Researcher: The target is a UBP-type domain-containing protein from Galactobacter valiniphilus, possibly just one domain of it.

Target: MSDDLSEFIDPSAVPSGTGCKECSAEGGWWFHLRRCTKCGHIGCCDSSPSQHARRHWEETGHRVLTSFEPGEEWYFDWQTGDGFDAGPRLADPQHHPLDQPAPGPASRVPANWQDLLHG

Starting nanobody, numbered sequentially: QVQLQESGGGLVQAGDSLRLSCAASGRTISNYAMGWFRQAPGKEREFVAGIGRSGSFKHYADFVKGRFTISRDNVKNTVYLQMNSLKPEDTAVYYCAANRYLEPGHWEYNYDYWGQGTQVTVSS

Modelled complex:
């Protein structure tokens, strides 16, 4: 990798919340959550109906995200379309609460949610 | 748009190795994350391995346990699955699949294009 991604990763950026704020404002739901490593934005993943993490990249140029799911320790670079494993420890919390469902929130997830995921 | 054709399957003994190939046509696979799945008779199709667009990021199902290696050659427009230490439970039809926007952590979902499959049979 020849790119220096350090300018897109701020270890002190605190997550904006435990869910996707855009989904909540719109009455929608998310499959999995992603954390912008530059500013801490929490948005719904690219498989989710609304793809708010992608929209965040398109609006801000913040190129790198990490998973906000428990047990996942990977990064993704929107510009290359590829993931990587190495990065600094980010500000807590490392993931959404363990008792928070995925997909979520439960009250907004349709029964056929798997059919509604993007590919 | 993208057509996928698997090859390299066959009948082998437990402990043997096989290398599966997935040749793509119609478009270059350099823009696609790729995956291998398998389906045994009477079972649901399950994820085996995935590889990102550049080939630098890979993911494997837990049952692989270091026995399989996914790789890609974007010049030859081909994806490979090297299967070592094969077991009878690896017997299945193996499918190649492609997804334009595959984030890590979603290796089991959201593939747009699928091949017809190649049979792998492992005898004890």
């Amino acid at each position: 990798m020849s790119d220096d991604l350090s300018e897109f990763i701020d270890p002190s950026a605190v997550p904006s919340g435990t869910g996707c704020k855009e989904c909540s404002a719109e009455g929608g739901w998310w499959f999995h959550l992603r954390r912008c490593t530059k500013c801490g934005h929490i948005g719904c993943c690219d498989s989710s109906p609304s793809q708010h993490a992608r929209r965040h990249w398109e609006e801000t140029g913040h190129r790198v995200l990490t998973s906000f799911e428990p047990g996942e320790e990977w990064y993704f670079d929107w510009q290359t379309g590829d993931g990587f494993d190495a990065g600094p420890r980010l500000a807590d919390p490392q993931h959404h609460p363990l008792d928070q469902p995925a997909p979520g929130p439960a009250s907004r997830v349709p029964a056929n949610w798997q059919d509604l995921l993007h590919g | 748009q993208v057509q996928l054709q698997e090859s390299g399957g066959g009948l082998v003994q437990a402990g043997d190795s096989l290398r599966l190939s997935c040749a793509a046509s119609g478009r270059t696979i350099s823009n696609y994350a790729m995956g291998w799945f398998r389906q045994a008779p009477g079972k649901e199709r399950e994820f085996v391995a995935g590889i990102g667009r550049s080939g630098s990021f890979k993911h494997y199902a837990d049952f692989v346990k270091g026995r399989f290696t996914i790789s890609r050659d974007n010049v030859k427009n081909t994806v490979y699955l090297q299967m070592n230490s094969l077991k009878p439970e690896d017997t299945a039809v193996y499918y190649c699949a492609a997804n334009r926007y595959l984030e890590p952590g979603h290796w089991e979902y959201n593939y747009d294009y699928w091949g017809q499959g190649t049979q792998v049979t492992v005898s004890s």

Where is the site?

Modeller: The binder's CDR2 meets the target's stretch from Gly81 to Asp85. CDR3 covers the target's Phe31, His32, Arg34, Ser47, Trp74, Phe76 and tail, which ends at Gly119. Nothing here is measured in a lab; structures and outcomes alike are computed.

Researcher: The first trial is Asn99Arg, in CDR3. What happens?

Modeller: Asn99 only grazes the target's Gly119. Predicted binding is unchanged. Arginine merely brushes the target's Ser47, apparently finding no partner for its charge, so the starting sequence remains the working design.

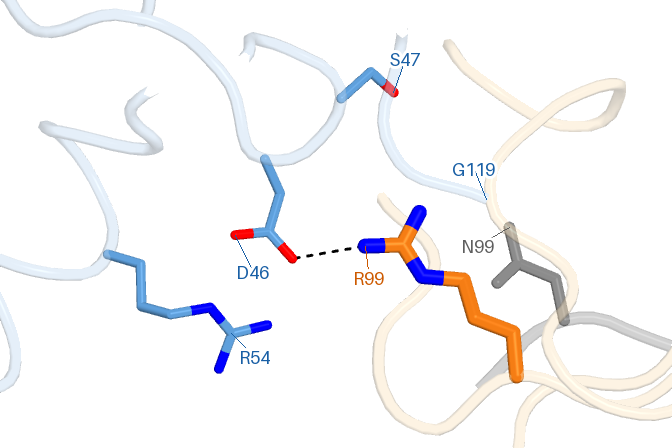
Asn99Arg, old side chain gray and new orange, with target Asp46, Ser47, Arg54 and Gly119 in blue. In every panel, a dashed line is a polar contact in that particular model; the text follows the consensus of the predictions, so the two can differ.

Researcher: And Ser54Asp/Tyr109Leu?

Modeller: Ser54 in CDR2 hydrogen-bonds to the target's Asp82, and Tyr109 in CDR3 rests against its Phe31. The pair comes out behind in the prediction, with no reliable placement. Aspartate might repel Asp82, or leucine might cover Phe31 poorly.

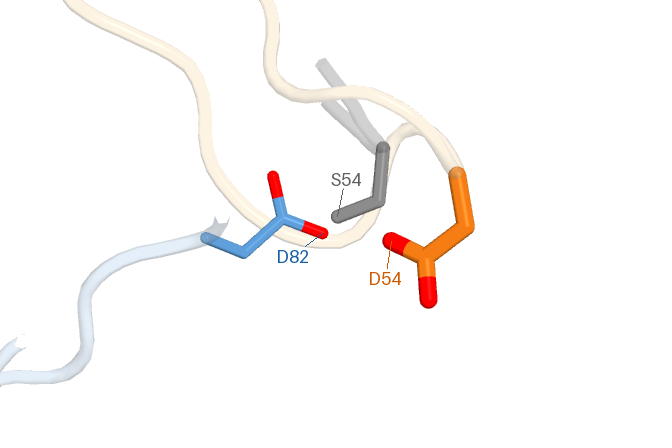
Ser54Asp with target Asp82.

Researcher: What about Tyr101Glu/His106Lys, both in CDR3?

Modeller: Tyr101 lies against the target's Arg54, while His106 hydrogen-bonds to its His32, Arg34 and Ser47. The predicted effect is negative, and the pose becomes uncertain. Lysine beside Arg34 could be repelled, though the glutamate may also matter.

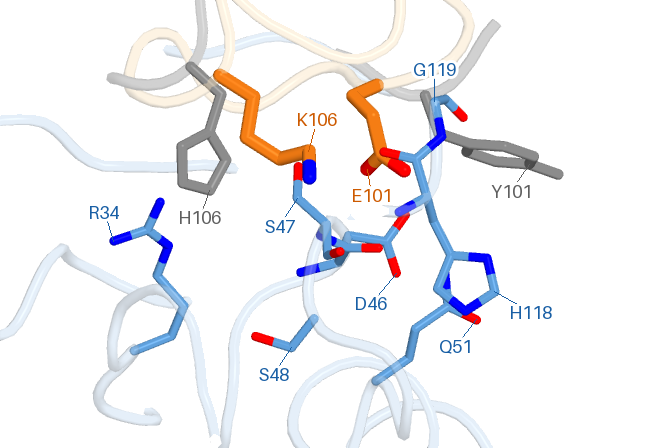
Tyr101Glu/His106Lys laid onto the working design's pose, with target Arg34, Asp46 and Ser47.

Researcher: How does Asn110Asp fare?

Modeller: This CDR3 asparagine hydrogen-bonds to the target's Ser47 and His118 backbone. Predicted binding is reduced, and no dependable complex emerges. Aspartate keeps the shape but adds charge and cannot donate a hydrogen bond, which this spot may require.

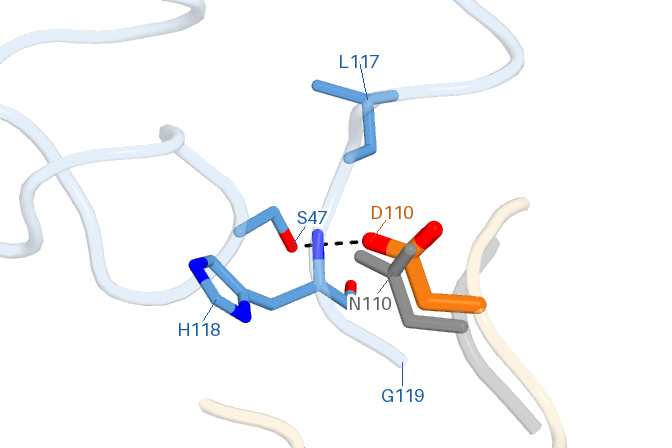
Asn110Asp with target Ser47, His118 and Gly119.

Researcher: And His106Asp?

Modeller: Besides its hydrogen bonds, His106 touches the target's Phe31 and Cys45. The variant comes out far ahead in the prediction and becomes the working design. Aspartate keeps the bonds to the target's His32 and Ser47 and forms a salt bridge with Arg34, the likely source of the gain. The binder's Tyr101 also shifts from the target's Arg54 to Asp46.

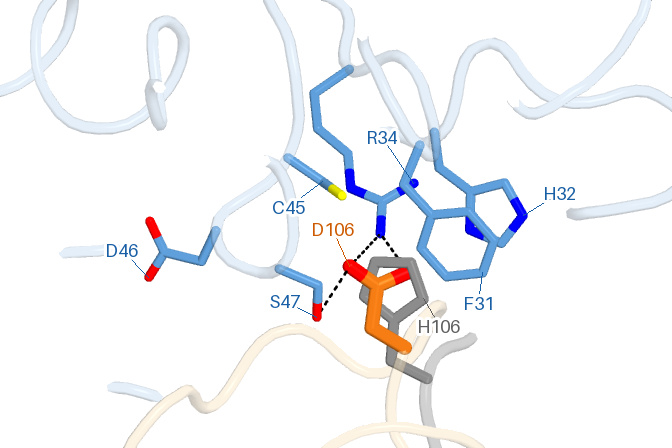
His106Asp with target Phe31, His32, Arg34 and Ser47.

Researcher: What does Glu103Tyr do?

Modeller: Glu103 in CDR3 also pairs with the target's Arg34, touches Phe76 and hydrogen-bonds to the backbone of Asp46, despite their like charges. The predicted effect is strongly negative, leaving no trustworthy pose. A bulky, neutral ring probably cannot replace that salt bridge.

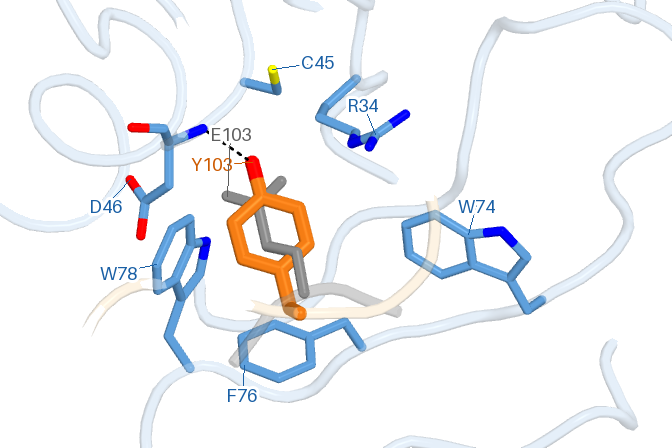
Glu103Tyr with target Arg34, Asp46 and Phe76.

Researcher: Over in CDR2, Arg53Gly/Phe57Leu?

Modeller: Arg53 contacts the target's Thr80 backbone and Gly81; Phe57 lies across its Trp74, Gly83, Phe84 and Asp85. Predicted binding holds level, so the working design stays. Glycine's backbone bonds to the target's Asp82, perhaps offsetting lost contacts, as leucine reaches only Gly83 and Asp85.

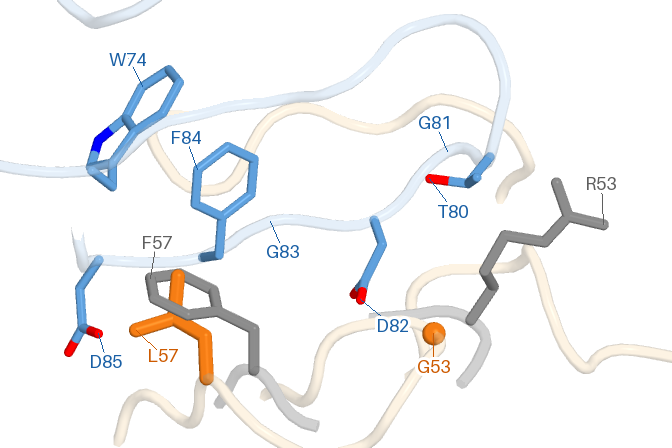
Arg53Gly/Phe57Leu with target Trp74 and Thr80 through Asp85.

Researcher: And Glu103Arg/Asn110Lys?

Modeller: Glu103 bridges to the target's Arg34, and Asn110 bonds to its His118 backbone. This pair falls far behind in the prediction, without a credible placement. Arginine facing Arg34 would turn attraction into repulsion, but the lysine could also be responsible.

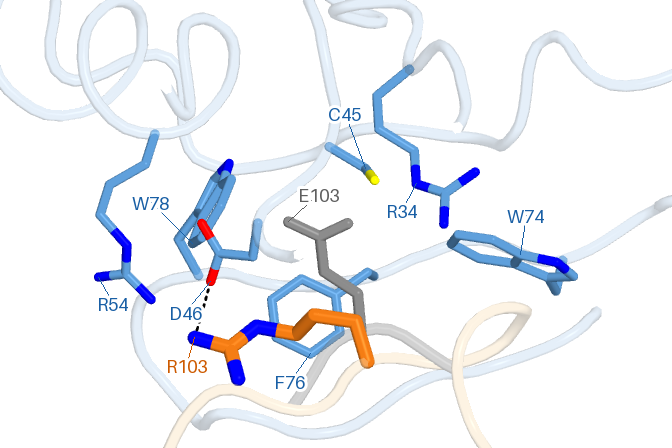
Glu103Arg with target Arg34, Asp46 and Phe76.

Researcher: What of Asp106Pro/Tyr109Leu?

Modeller: Asp106 links the target's His32, Arg34 and Ser47, while Tyr109 leans on its Phe31 and His32. Predicted binding is sharply reduced, and the pose is unresolved. Proline cannot make those polar bonds and may distort the loop; leucine's share is unknown.

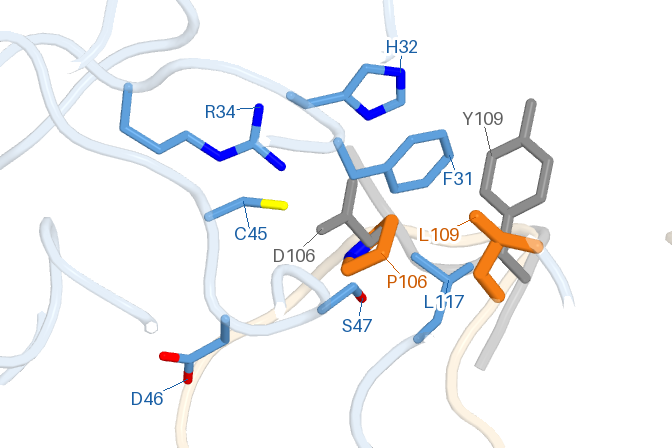
Asp106Pro/Tyr109Leu laid onto the working design's pose, with target Phe31, His32, Arg34 and Ser47.

Researcher: How about Phe57Tyr/Tyr101Ile?

Modeller: Phe57 covers the target's Trp74 and Gly83 through Asp85; Tyr101 touches its Asp46, His118 and Gly119. The predicted effect is strongly positive, and both substitutions join the working design. Tyr57 adds a hydrogen bond to Asp85, plausibly through its hydroxyl, while the smaller Ile101 keeps the same neighbours. Either could drive the gain.

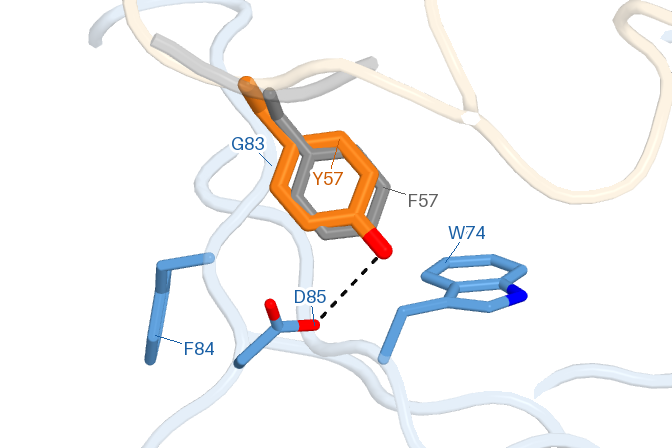
Phe57Tyr with target Trp74, Gly83, Phe84 and Asp85.

Researcher: And Asp106Thr/Tyr109Asp?

Modeller: Asp106 still holds the target's His32, Arg34 and Ser47, with Tyr109 against its Phe31 and His32. The variant comes out behind in the prediction. Thr106 only skims Ser47, and Asp109 makes no lasting contact. Losing the salt bridge and aromatic packing together probably explains it.

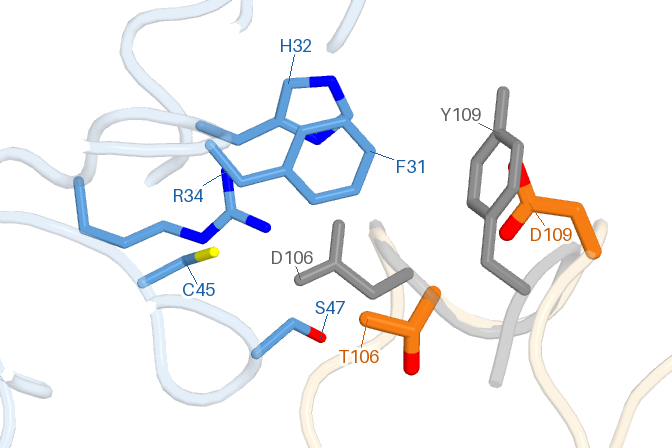
Asp106Thr/Tyr109Asp with target Phe31, His32, Arg34 and Ser47.

Researcher: What happens with Asn99Lys/Asp112Arg, in CDR3?

Modeller: Asn99 grazes the target's Gly119, and Asp112 sits against it. Predicted binding is improved, and both are carried forward. Lys99 stays marginal, but Arg112 hydrogen-bonds to the target's Leu117 backbone, and the binder's Arg100 gains a backbone bond with Gly119. Positive charge may suit the carboxylate ending the target chain.

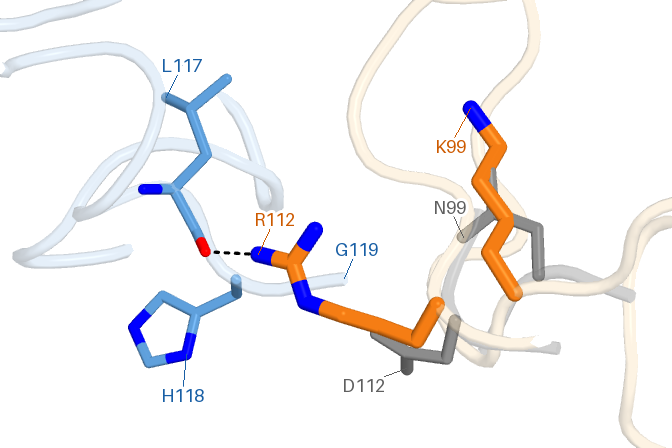
Asn99Lys/Asp112Arg with target Leu117, His118 and Gly119.

Researcher: Then Ser56Arg/Arg112Asp?

Modeller: Ser56 in CDR2 scarcely reaches the target's Asp82, while Arg112 holds its Leu117 backbone and Gly119. The predicted effect is strongly negative. Arg56 remains peripheral, and the bonds from binder positions 112 and 100 to the target's tail disappear, suggesting a loosened grip there.

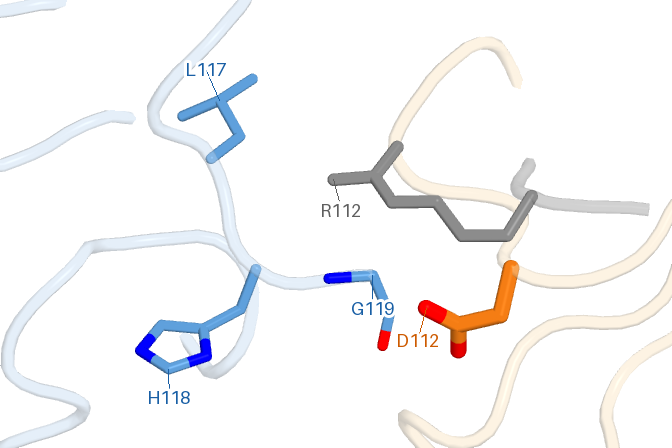
Arg112Asp with target Leu117, His118 and Gly119.

Researcher: And Ser54Thr/Arg112Asp?

Modeller: Ser54 bonds to the target's Asp82 through side chain and backbone, and Arg112 holds the tail. In the prediction, this pair comes out behind. Threonine keeps a hydrogen bond to Asp82 but loses the backbone one. The same tail bonds vanish again, casting suspicion on the shared Arg112Asp.

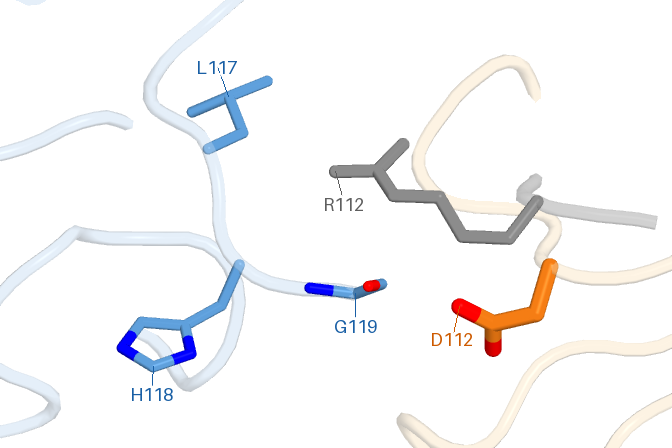
Arg112Asp with the target's tail, Leu117 through Gly119.

Researcher: What about Asn110Lys alone?

Modeller: Asn110 nestles against the target's Leu117 through Gly119, bonding to Ser47 and the His118 backbone. Predicted binding is greatly reduced, with no convincing pose. Since aspartate also fares poorly here, the spot seems to need a compact, neutral amide.

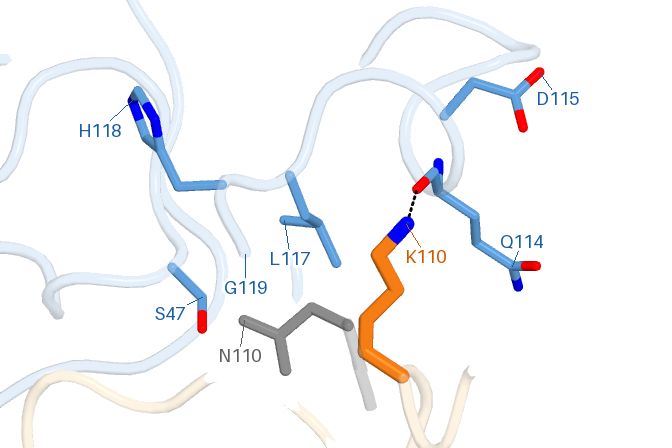
Asn110Lys with target Ser47, Leu117, His118 and Gly119.

Researcher: And Ser56Arg alone?

Modeller: Ser56 makes only glancing contact with the target's Asp82. The predicted effect is neutral, so serine stays. Arginine now forms a salt bridge with Asp82, and the contacts don't explain why that brings no gain. The result further implicates Arg112Asp in the earlier pairing.

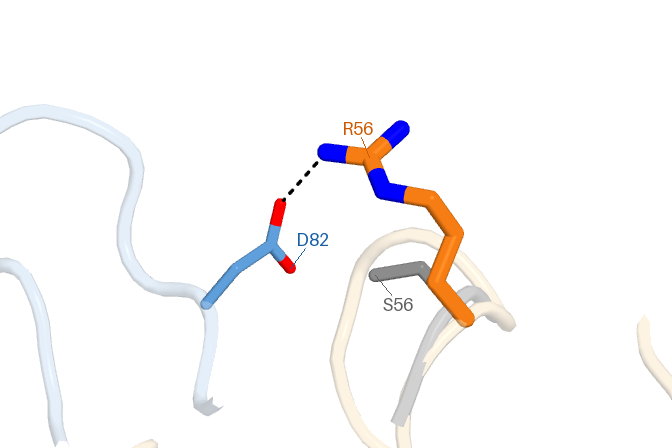
Ser56Arg with target Asp82.

Researcher: Which design is best overall?

Modeller: The one carrying Phe57Tyr/Asn99Lys/Tyr101Ile/His106Asp/Asp112Arg, which comes out far ahead of the start in the prediction, with a confidently modelled interface.

Final design: QVQLQESGGGLVQAGDSLRLSCAASGRTISNYAMGWFRQAPGKEREFVAGIGRSGSYKHYADFVKGRFTISRDNVKNTVYLQMNSLKPEDTAVYYCAAKRILEPGDWEYNYRYWGQGTQVTVSS

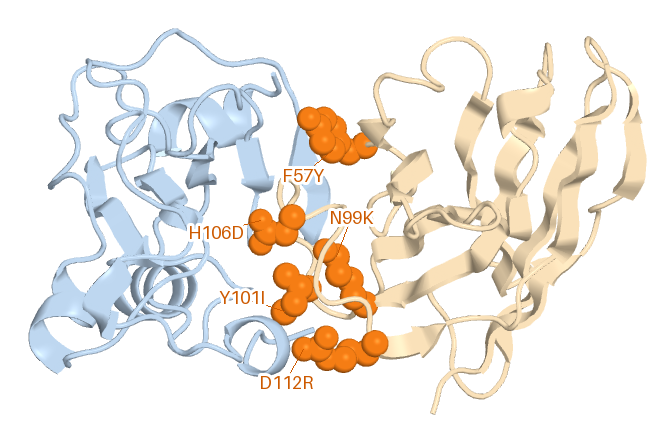
The final complex, target pale blue and binder pale orange, with side chains that differ from the start as orange spheres.

Researcher: What does this target want from a binder?

Modeller: The predictions favor acidic side chains at binder positions 103 and 106, both paired with the target's Arg34. At the target's tail they favor the binder's neutral Asn110 and, probably, Arg112 as a donor to the backbone. With evidence only from paired substitutions, they also favor a small hydroxyl at binder position 54 for the target's Asp82, tyrosine at 57 for Asp85, isoleucine at 101 against the tail and an aromatic ring at 109 against Phe31. They argue against losing either acid near Arg34, putting either charge at 110, or returning aspartate to 112.